Side-chain edits at a nanobody interface with a DUF3572 protein

The surface this nanobody covers is a patch of helices on a DUF3572 domain-containing protein from Paracoccaceae. It mixes nonpolar leucine, alanine and proline with glutamines and acidic side chains.

Target sequence: MAPRRDSSLTLSEAETVALQALDYIAGTDDLLHVFVNATGIEAARLPGAAQDPEFLAAVLDFVLMDDAWVLGCAEAAGIVPEAVPRARAALPGGTLPNWT

Starting nanobody, 112 residues: EVQLVESGGGLVQAGGSLRLSCVASGIGASVDYMAWYRQPPGNERDWVATIMIRAILYADSVKGRFTVSRDNAKNTLYLQMNSLEPEDTATYYCWDLIRNIWGQGTLVTVSS

This is the structural model for those sequences.
């Protein structure tokens, strides 16, 4: 079977994966603290998450720093681990003009 | 197709309590990733709380006083508001984070 373009998530699908990743971060011991320290984003400002694609991209960038977090997020959400980098690619900055 | 309807707003004295409901209806309705916002008279909408599958997050101004919860069997989101202050006066909206759908709002007035 020829490869499909299923690596191409819609924006809505990518945003859902990013919300699932945020859910994992916030629900995992000390990981929310690490996220806040790394990004400077206060927990009280998270409603912008769903209306701010750059925030959602930052959530996925954080999870992608560690394979264990990718796997933990994917297991908690019931998705394949490959959906995490696919979602990142579909959000702002996922395919930059100078990206190598 | 999915619609959100808030209810439970009204007039309450300072120090009182009120419980708001948000019912999600329509094909595919769910309350897995939801938020409460409020809009004080003459001001912009402010975030109140977000509830996801694993995590619940609150604005600092409501922590310890407000509790968000849900009943998945009824596709209903709740906001329990305790120790209400006049500054909590606002129209309260529920919001579906995934579908980007807002309810119509329910007015809460806290009198001193």
């Amino acid at each position: 079977m020829a490869p499909r373009r299923d690596s191409s998530l819609t924006l809505s699908e990518a945003e859902t994966v990013a919300l699932q990743a945020l859910d994992y971060i916030a629900g995992t011991d000390d990981l929310l603290h690490v996220f806040v320290n790394a990004t400077g984003i206060e927990a009280a400002r998270l409603p912008g998450a769903a209306q701010d694609p750059e925030f959602l991209a930052a959530v996925l960038d954080f999870v992608l720093m560690d394979d264990a977090w990718v796997l933990g997020c994917a297991e908690a959400a019931g998705i394949v681990p490959e959906a995490v980098p696919r979602a990142r690619a579909a959000l702002p900055g996922g395919t930059l003009p100078n990206w190598t | 197709e999915v619609q959100l309807v808030e209810s439970g707003g009204g007039l309450v004295q300072a120090g009182g309590s009120l419980r708001l409901s948000c019912v999600a209806s329509g094909i595919g309705a769910s309350v897995d990733y939801m938020a409460w916002y409020r809009q004080p008279p003459g001001n912009e909408r402010d975030w109140v709380a977000t509830i996801m599958i694993r995590a619940i997050l609150y604005a600092d101004s409501v922590k310890g006083r407000f509790t968000v919860s849900r009943d998945n069997a009824k596709n209903t989101l709740y906001l329990q508001m305790n120790s209400l202050e006049p500054e909590d006066t606002a129209t309260y909206y529920c919001w579906d984070l995934i579908r980007n759908i807002w309810g119509q709002g329910t007015l809460v007035t806290v009198s001193s």

Numbering runs sequentially along each chain, without an antibody scheme. All structures and outcomes here are computed rather than measured, so every statement about binding is a prediction.

At the start, the binder's CDR2 backbone, from Ile53 to Ala55, hydrogen-bonds to target Asp23, and Tyr33 of CDR1 lies against target Leu19 and Asp23. In CDR3, Trp95, Leu97 and Ile98 meet target Gln51, Leu19 and Thr16 respectively, while framework Trp47 covers target Ala44 and Pro47. Each variant makes one edit to the best binder so far, which we call the reference.

Asn100→Lys changes a CDR3 residue that only grazes target Gln51. Relative to the reference, the edit is predicted to strengthen the association, and it is carried forward. Lys100 forms a salt bridge with target Glu15, and binder Arg54 gains a salt bridge with target Asp23 and a hydrogen bond to the backbone of target Ala76. A longer, positive side chain probably suits this acidic neighborhood, though the gains at Arg54 may contribute.

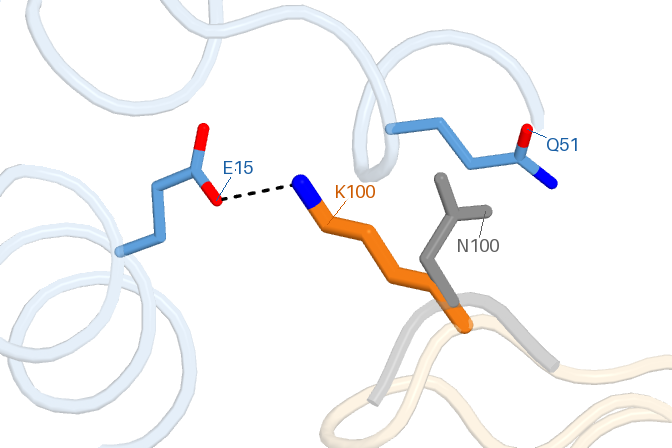
Asn100→Lys, with the old side chain in gray, the new one in orange, and target Glu15 and Gln51 in blue. Throughout, dashed lines are the polar contacts of just the one model drawn; the discussion ignores those that don't recur across predictions.

Trp95→Leu replaces a CDR3 ring that rests on target Gln51. In this binder, the edit leaves predicted binding about the same, so Trp95 stays. Leucine still meets Gln51, and binder Leu97 picks up target Ala50. The large indole appears unnecessary for this contact.

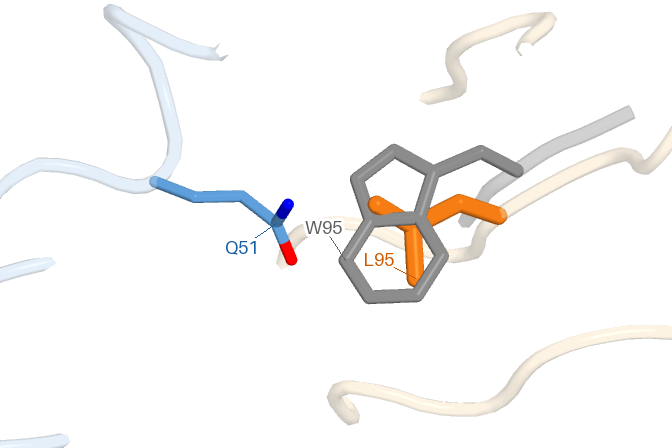
Trp95→Leu beside target Gln51.

Tyr33→Asn alters the CDR1 residue that, in the reference, both leans on and hydrogen-bonds to target Asp23. This variant is predicted to be strongly affinity-lowering and is dropped. Asn33 holds no stable contact. Binder Ile98 gains target Leu19, but Ile53 loses its backbone bond to target Asp23, and Arg54 loses its salt bridge and its bond to target Ala76. Asparagine is probably too short to fill the ring's place, and the gap may unsettle CDR2.

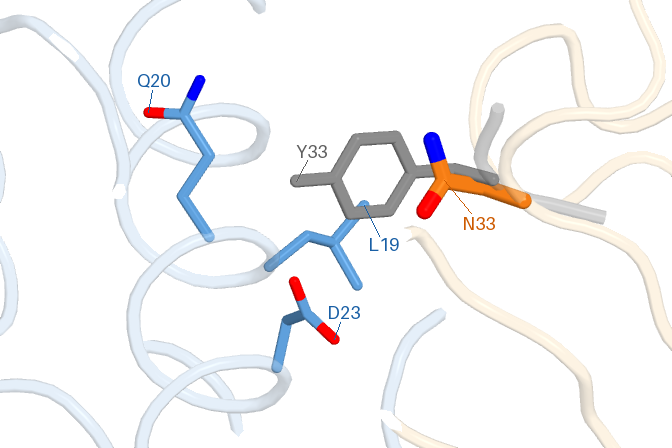
Tyr33→Asn with target Leu19, Gln20 and Asp23.

Tyr33→Arg puts a positive charge in place of the same ring beside target Asp23. The variant is expected to engage the target far less strongly than the reference does, and Tyr33 stays. No reliable binding arrangement emerges, so there are no contacts to interpret. A nearby opposite charge is apparently not enough to justify replacing the ring.

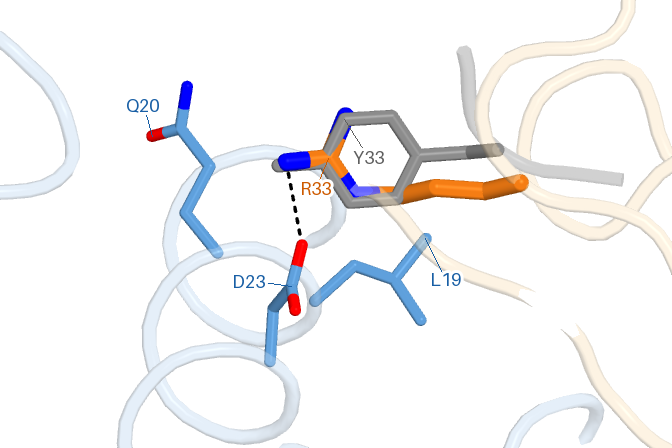
Tyr33→Arg with target Leu19, Gln20 and Asp23.

Leu97→Thr edits the CDR3 residue lying against target Leu19. Compared with the reference, the modeled association weakens, and the edit is set aside. Threonine still touches Leu19, while binder Arg54 loses its bond to the backbone of target Ala76. A shorter, more polar side chain plausibly covers this hydrophobic spot less well.

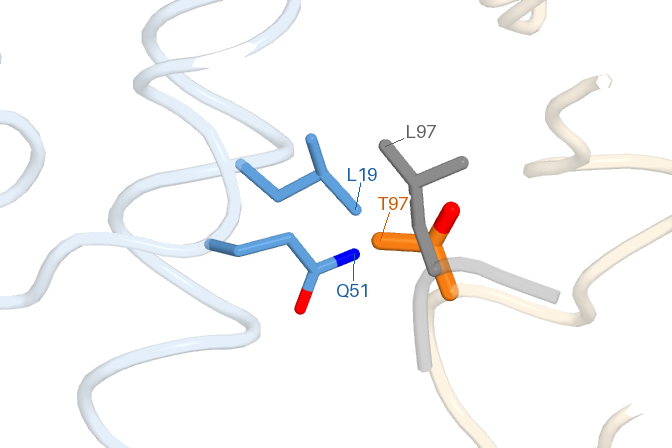
Leu97→Thr near target Leu19 and Gln51.

Ile53→Arg changes a CDR2 residue that hydrogen-bonds to target Asp23 through its backbone. The edit makes little difference to computed binding and is not kept. The backbone bond survives, as one might expect of a main-chain contact. Binder Tyr33 loses its hydrogen bond to target Asp23, and Arg54 loses both its salt bridge and its bond to target Ala76, which suggests that these polar contacts contribute little.

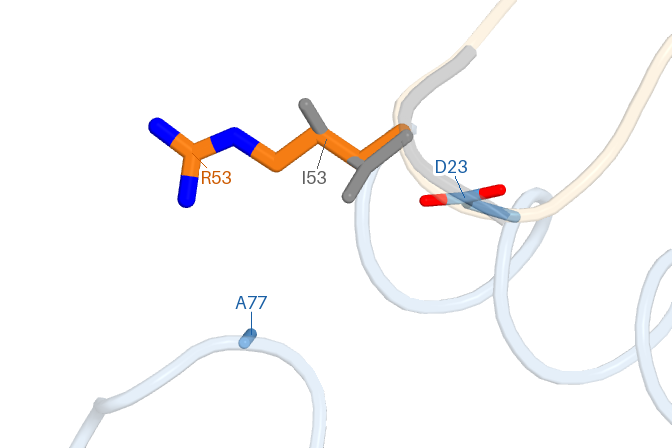
Ile53→Arg near target Asp23 and Ala77.

Arg54→Ile replaces a CDR2 residue that contacts target Asp23 through packing, a salt bridge and a backbone hydrogen bond, and that also touches target Ala76 and bonds to its backbone. The variant is predicted to be affinity-enhancing and becomes the reference. Ile54 keeps the backbone bond and the packing at Asp23, gives up the rest, and settles against target Gly27. Glycine leaves a helix surface open, and covering it with a compact nonpolar group may be worth more than polar contacts that compete with water.

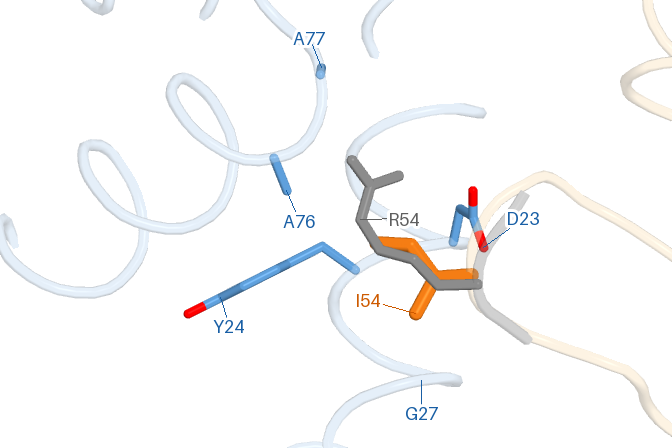
Arg54→Ile with target Asp23, Tyr24, Gly27, Ala76 and Ala77.

Leu97→Tyr brings an aromatic ring to the CDR3 position that touches target Leu19. In the model, this variant engages the target more strongly than the reference does, and it is carried forward. Tyr97 retains Leu19, extends across target Pro47, Ala50 and Gln51, and hydrogen-bonds to the backbone of Pro47. The likely advantage is reach: the ring spans neighboring helices, and its hydroxyl can pair with a main-chain carbonyl.

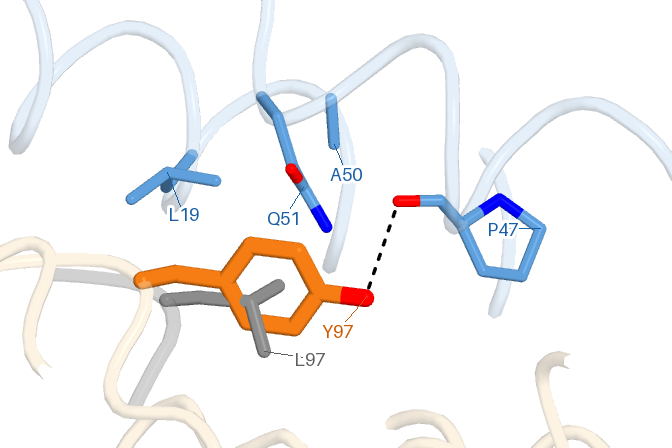
Leu97→Tyr with target Leu19, Pro47, Ala50 and Gln51.

Thr50→Asn changes a small CDR2 residue that sits against target Pro47. Relative to the reference, the edit is predicted to weaken the association, so Thr50 stays. Asn50 touches the same proline, and the contacts alone do not explain the loss. One possibility is that threonine's methyl group suits the nonpolar ring better than an amide does.

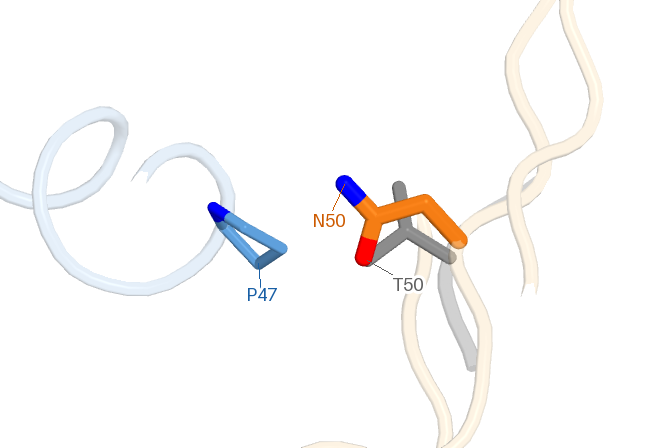
Thr50→Asn beside target Pro47.

Lys100→Arg exchanges the CDR3 residue that forms the salt bridge with target Glu15. In this binder, predicted binding is essentially unaltered, and Lys100 remains. Arg100 trades the salt bridge for a hydrogen bond to the backbone of target Gln51. A long, positive side chain seems able to serve here through either partner.

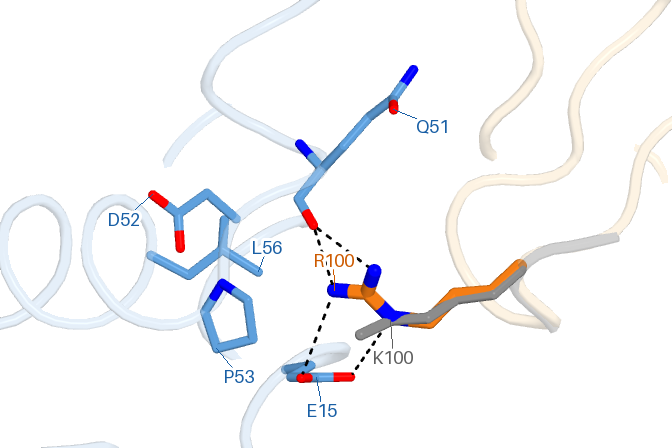
Lys100→Arg with target Glu15, Gln51, Asp52, Pro53 and Leu56.

Tyr33→Phe removes the hydroxyl from a ring that now lies across target Leu19, Gln20 and Asp23 and hydrogen-bonds to that aspartate. The variant is computed to be roughly affinity-preserving, and the reference is unchanged. Phe33 keeps all the packing without the hydrogen bond. This comparison separates the two parts of tyrosine and implies that the ring does most of the work.

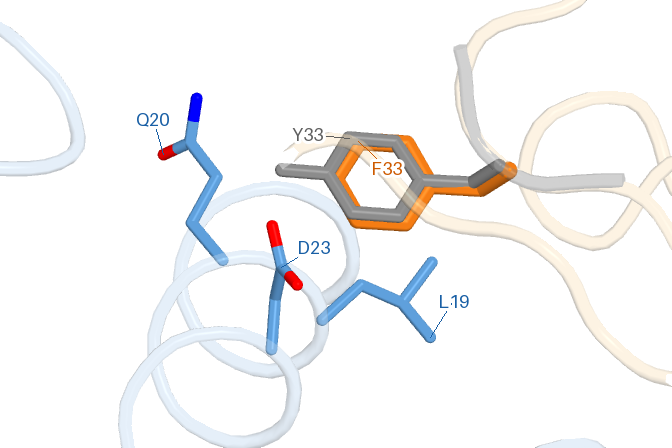
Tyr33→Phe with target Leu19, Gln20 and Asp23.

Tyr33→Trp enlarges that ring over target Leu19, Gln20 and Asp23. This variant is predicted to engage the target much less strongly than the reference does and is dropped. Trp33 touches Gln20 and hydrogen-bonds to Asp23, but no longer lies snugly against Leu19 or Asp23. New contacts from binder Trp47 to target Ala44 and from binder Ile98 to target Thr16 do not compensate. The indole probably fits poorly in a space suited to a single ring.

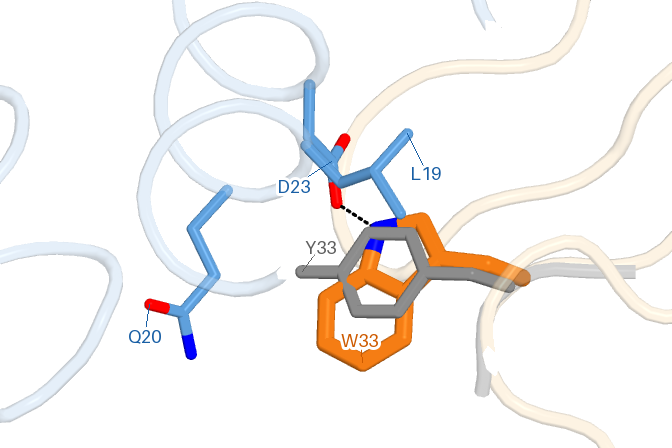
Tyr33→Trp with target Leu19, Gln20 and Asp23.

Trp95→Thr places a small polar residue where the CDR3 indole meets target Gln51. The modeled association stays about level with the reference, which keeps Trp95. Thr95 only brushes Gln51, and hydrogen bonds disappear between binder Tyr33 and target Asp23 and between framework Tyr37 and target Gln51. Together with the leucine variant, this suggests that position 95 is permissive.

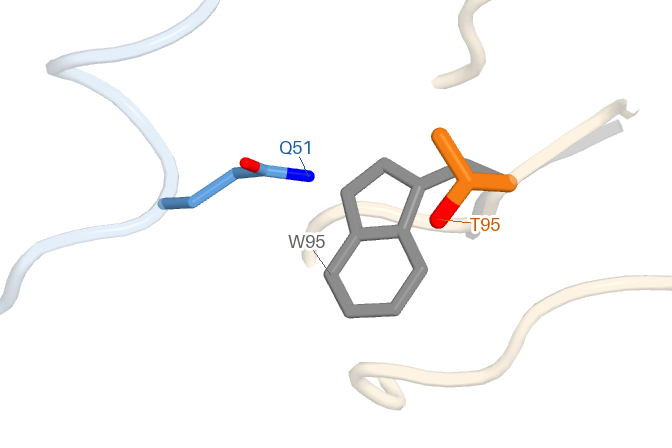
Trp95→Thr beside target Gln51.

Tyr33→Arg now comes in a binder carrying Ile54 and Tyr97, replacing the ring on target Leu19, Gln20 and Asp23. The edit sharply reduces predicted binding and is discarded. Once again the model cannot place the binder with confidence, so the cause is not visible. The preference for a ring appears to persist despite the edits elsewhere.

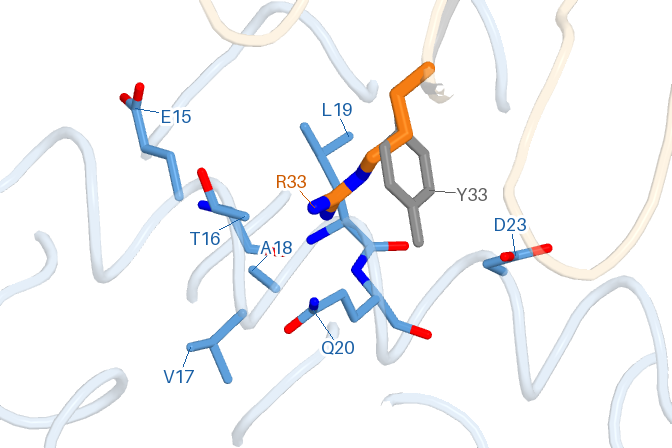
Tyr33→Arg, laid onto the reference's pose, with target Glu15 through Gln20 and Asp23.

Ile53→Asn gives a polar side chain to the CDR2 residue whose backbone bonds to target Asp23. The variant is predicted to be about affinity-neutral, and Ile53 stays. Asn53 makes the same backbone bond. Nonpolar, charged and neutral polar side chains all fare alike here, consistent with an interaction carried by the main chain.

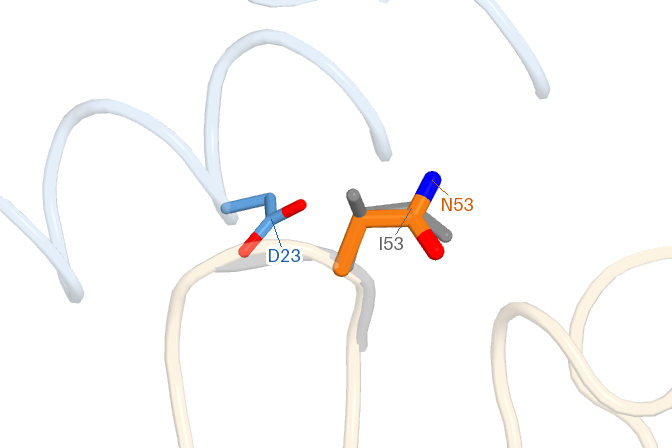
Ile53→Asn beside target Asp23.

Ile54→Arg restores the starting residue where isoleucine now rests against target Asp23, Tyr24 and Gly27. The variant is expected to engage the target less strongly than the reference does, so Ile54 is retained. Arg54 keeps the backbone bond and packing at Asp23, but loses Tyr24 and Gly27 and does not recover its earlier salt bridge. The reversal supports the inference that this spot favors nonpolar coverage.

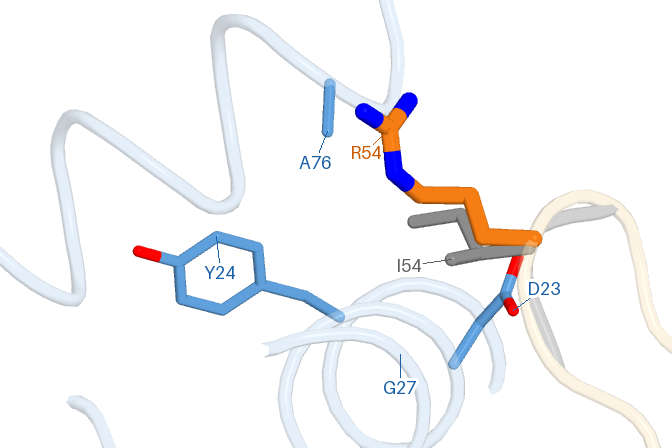
Ile54→Arg with target Asp23, Tyr24, Gly27 and Ala76.

Thr50→Arg introduces a long, charged side chain where CDR2 meets target Pro47. Relative to the reference, the predicted association weakens greatly, and the edit is dropped. The variant has no dependable modeled pose, so any explanation is tentative. There may be too little room for arginine, and a charge would be a poor partner for proline.

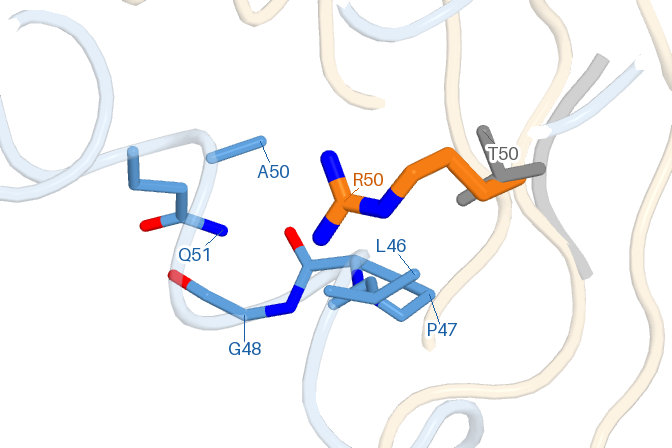
Thr50→Arg, laid onto the reference's pose, with target Leu46, Pro47, Gly48, Ala50 and Gln51.

Ile53→Gly removes the side chain from a CDR2 residue whose main chain bonds to target Asp23. In this binder, the edit reduces computed binding, and Ile53 stays. The backbone bond remains, so the contacts do not account for the result. Unlike isoleucine, arginine or asparagine, glycine may leave the loop flexible enough that holding its bound shape becomes costly.

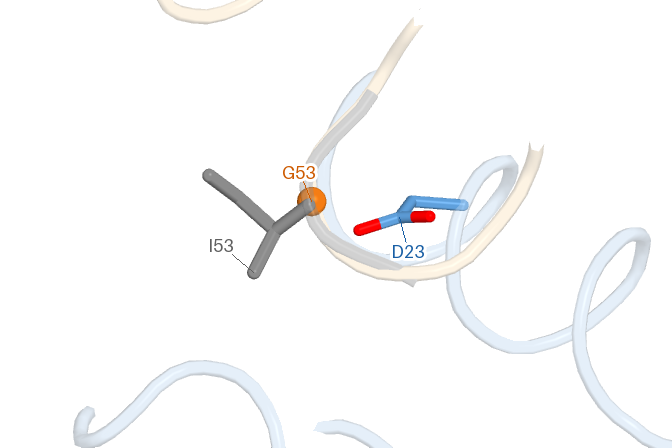
Ile53→Gly beside target Asp23.

The best design overall carries Arg54→Ile, Leu97→Tyr and Asn100→Lys. It is predicted to bind far better than the starting nanobody, and its interface is modeled with confidence.

Final sequence: EVQLVESGGGLVQAGGSLRLSCVASGIGASVDYMAWYRQPPGNERDWVATIMIIAILYADSVKGRFTVSRDNAKNTLYLQMNSLEPEDTATYYCWDYIRKIWGQGTLVTVSS

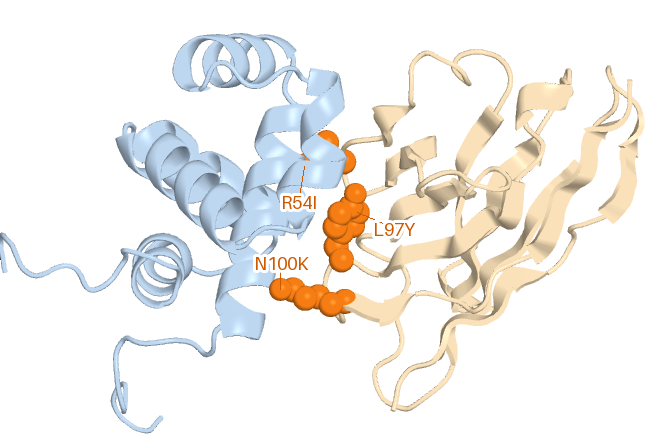
The whole final complex, with the target in pale blue, the binder in pale orange, and the edited side chains Ile54, Tyr97 and Lys100 as orange spheres.

Against this target, the predictions favor a binder that holds target Asp23 with the CDR2 backbone at positions 53 to 55 and surrounds it with well-fitted packing. They favor a single aromatic ring, tyrosine or phenylalanine, at binder position 33 over target Leu19, Gln20 and Asp23, and nonpolar isoleucine at 54 against target Tyr24 and Gly27. In CDR3 they favor tyrosine at 97, spanning target Leu19 and Pro47, and a long, positive side chain at 100 near target Glu15 and Gln51. Small threonine is the best of the residues tried at binder position 50, while positions 53 and 95 accept varied side chains.

The binder residues to avoid, by these predictions, are above all asparagine, arginine or tryptophan at 33 and arginine at 50. Asparagine at 50, glycine at 53, arginine at 54 and threonine at 97 carry smaller but clear predicted costs.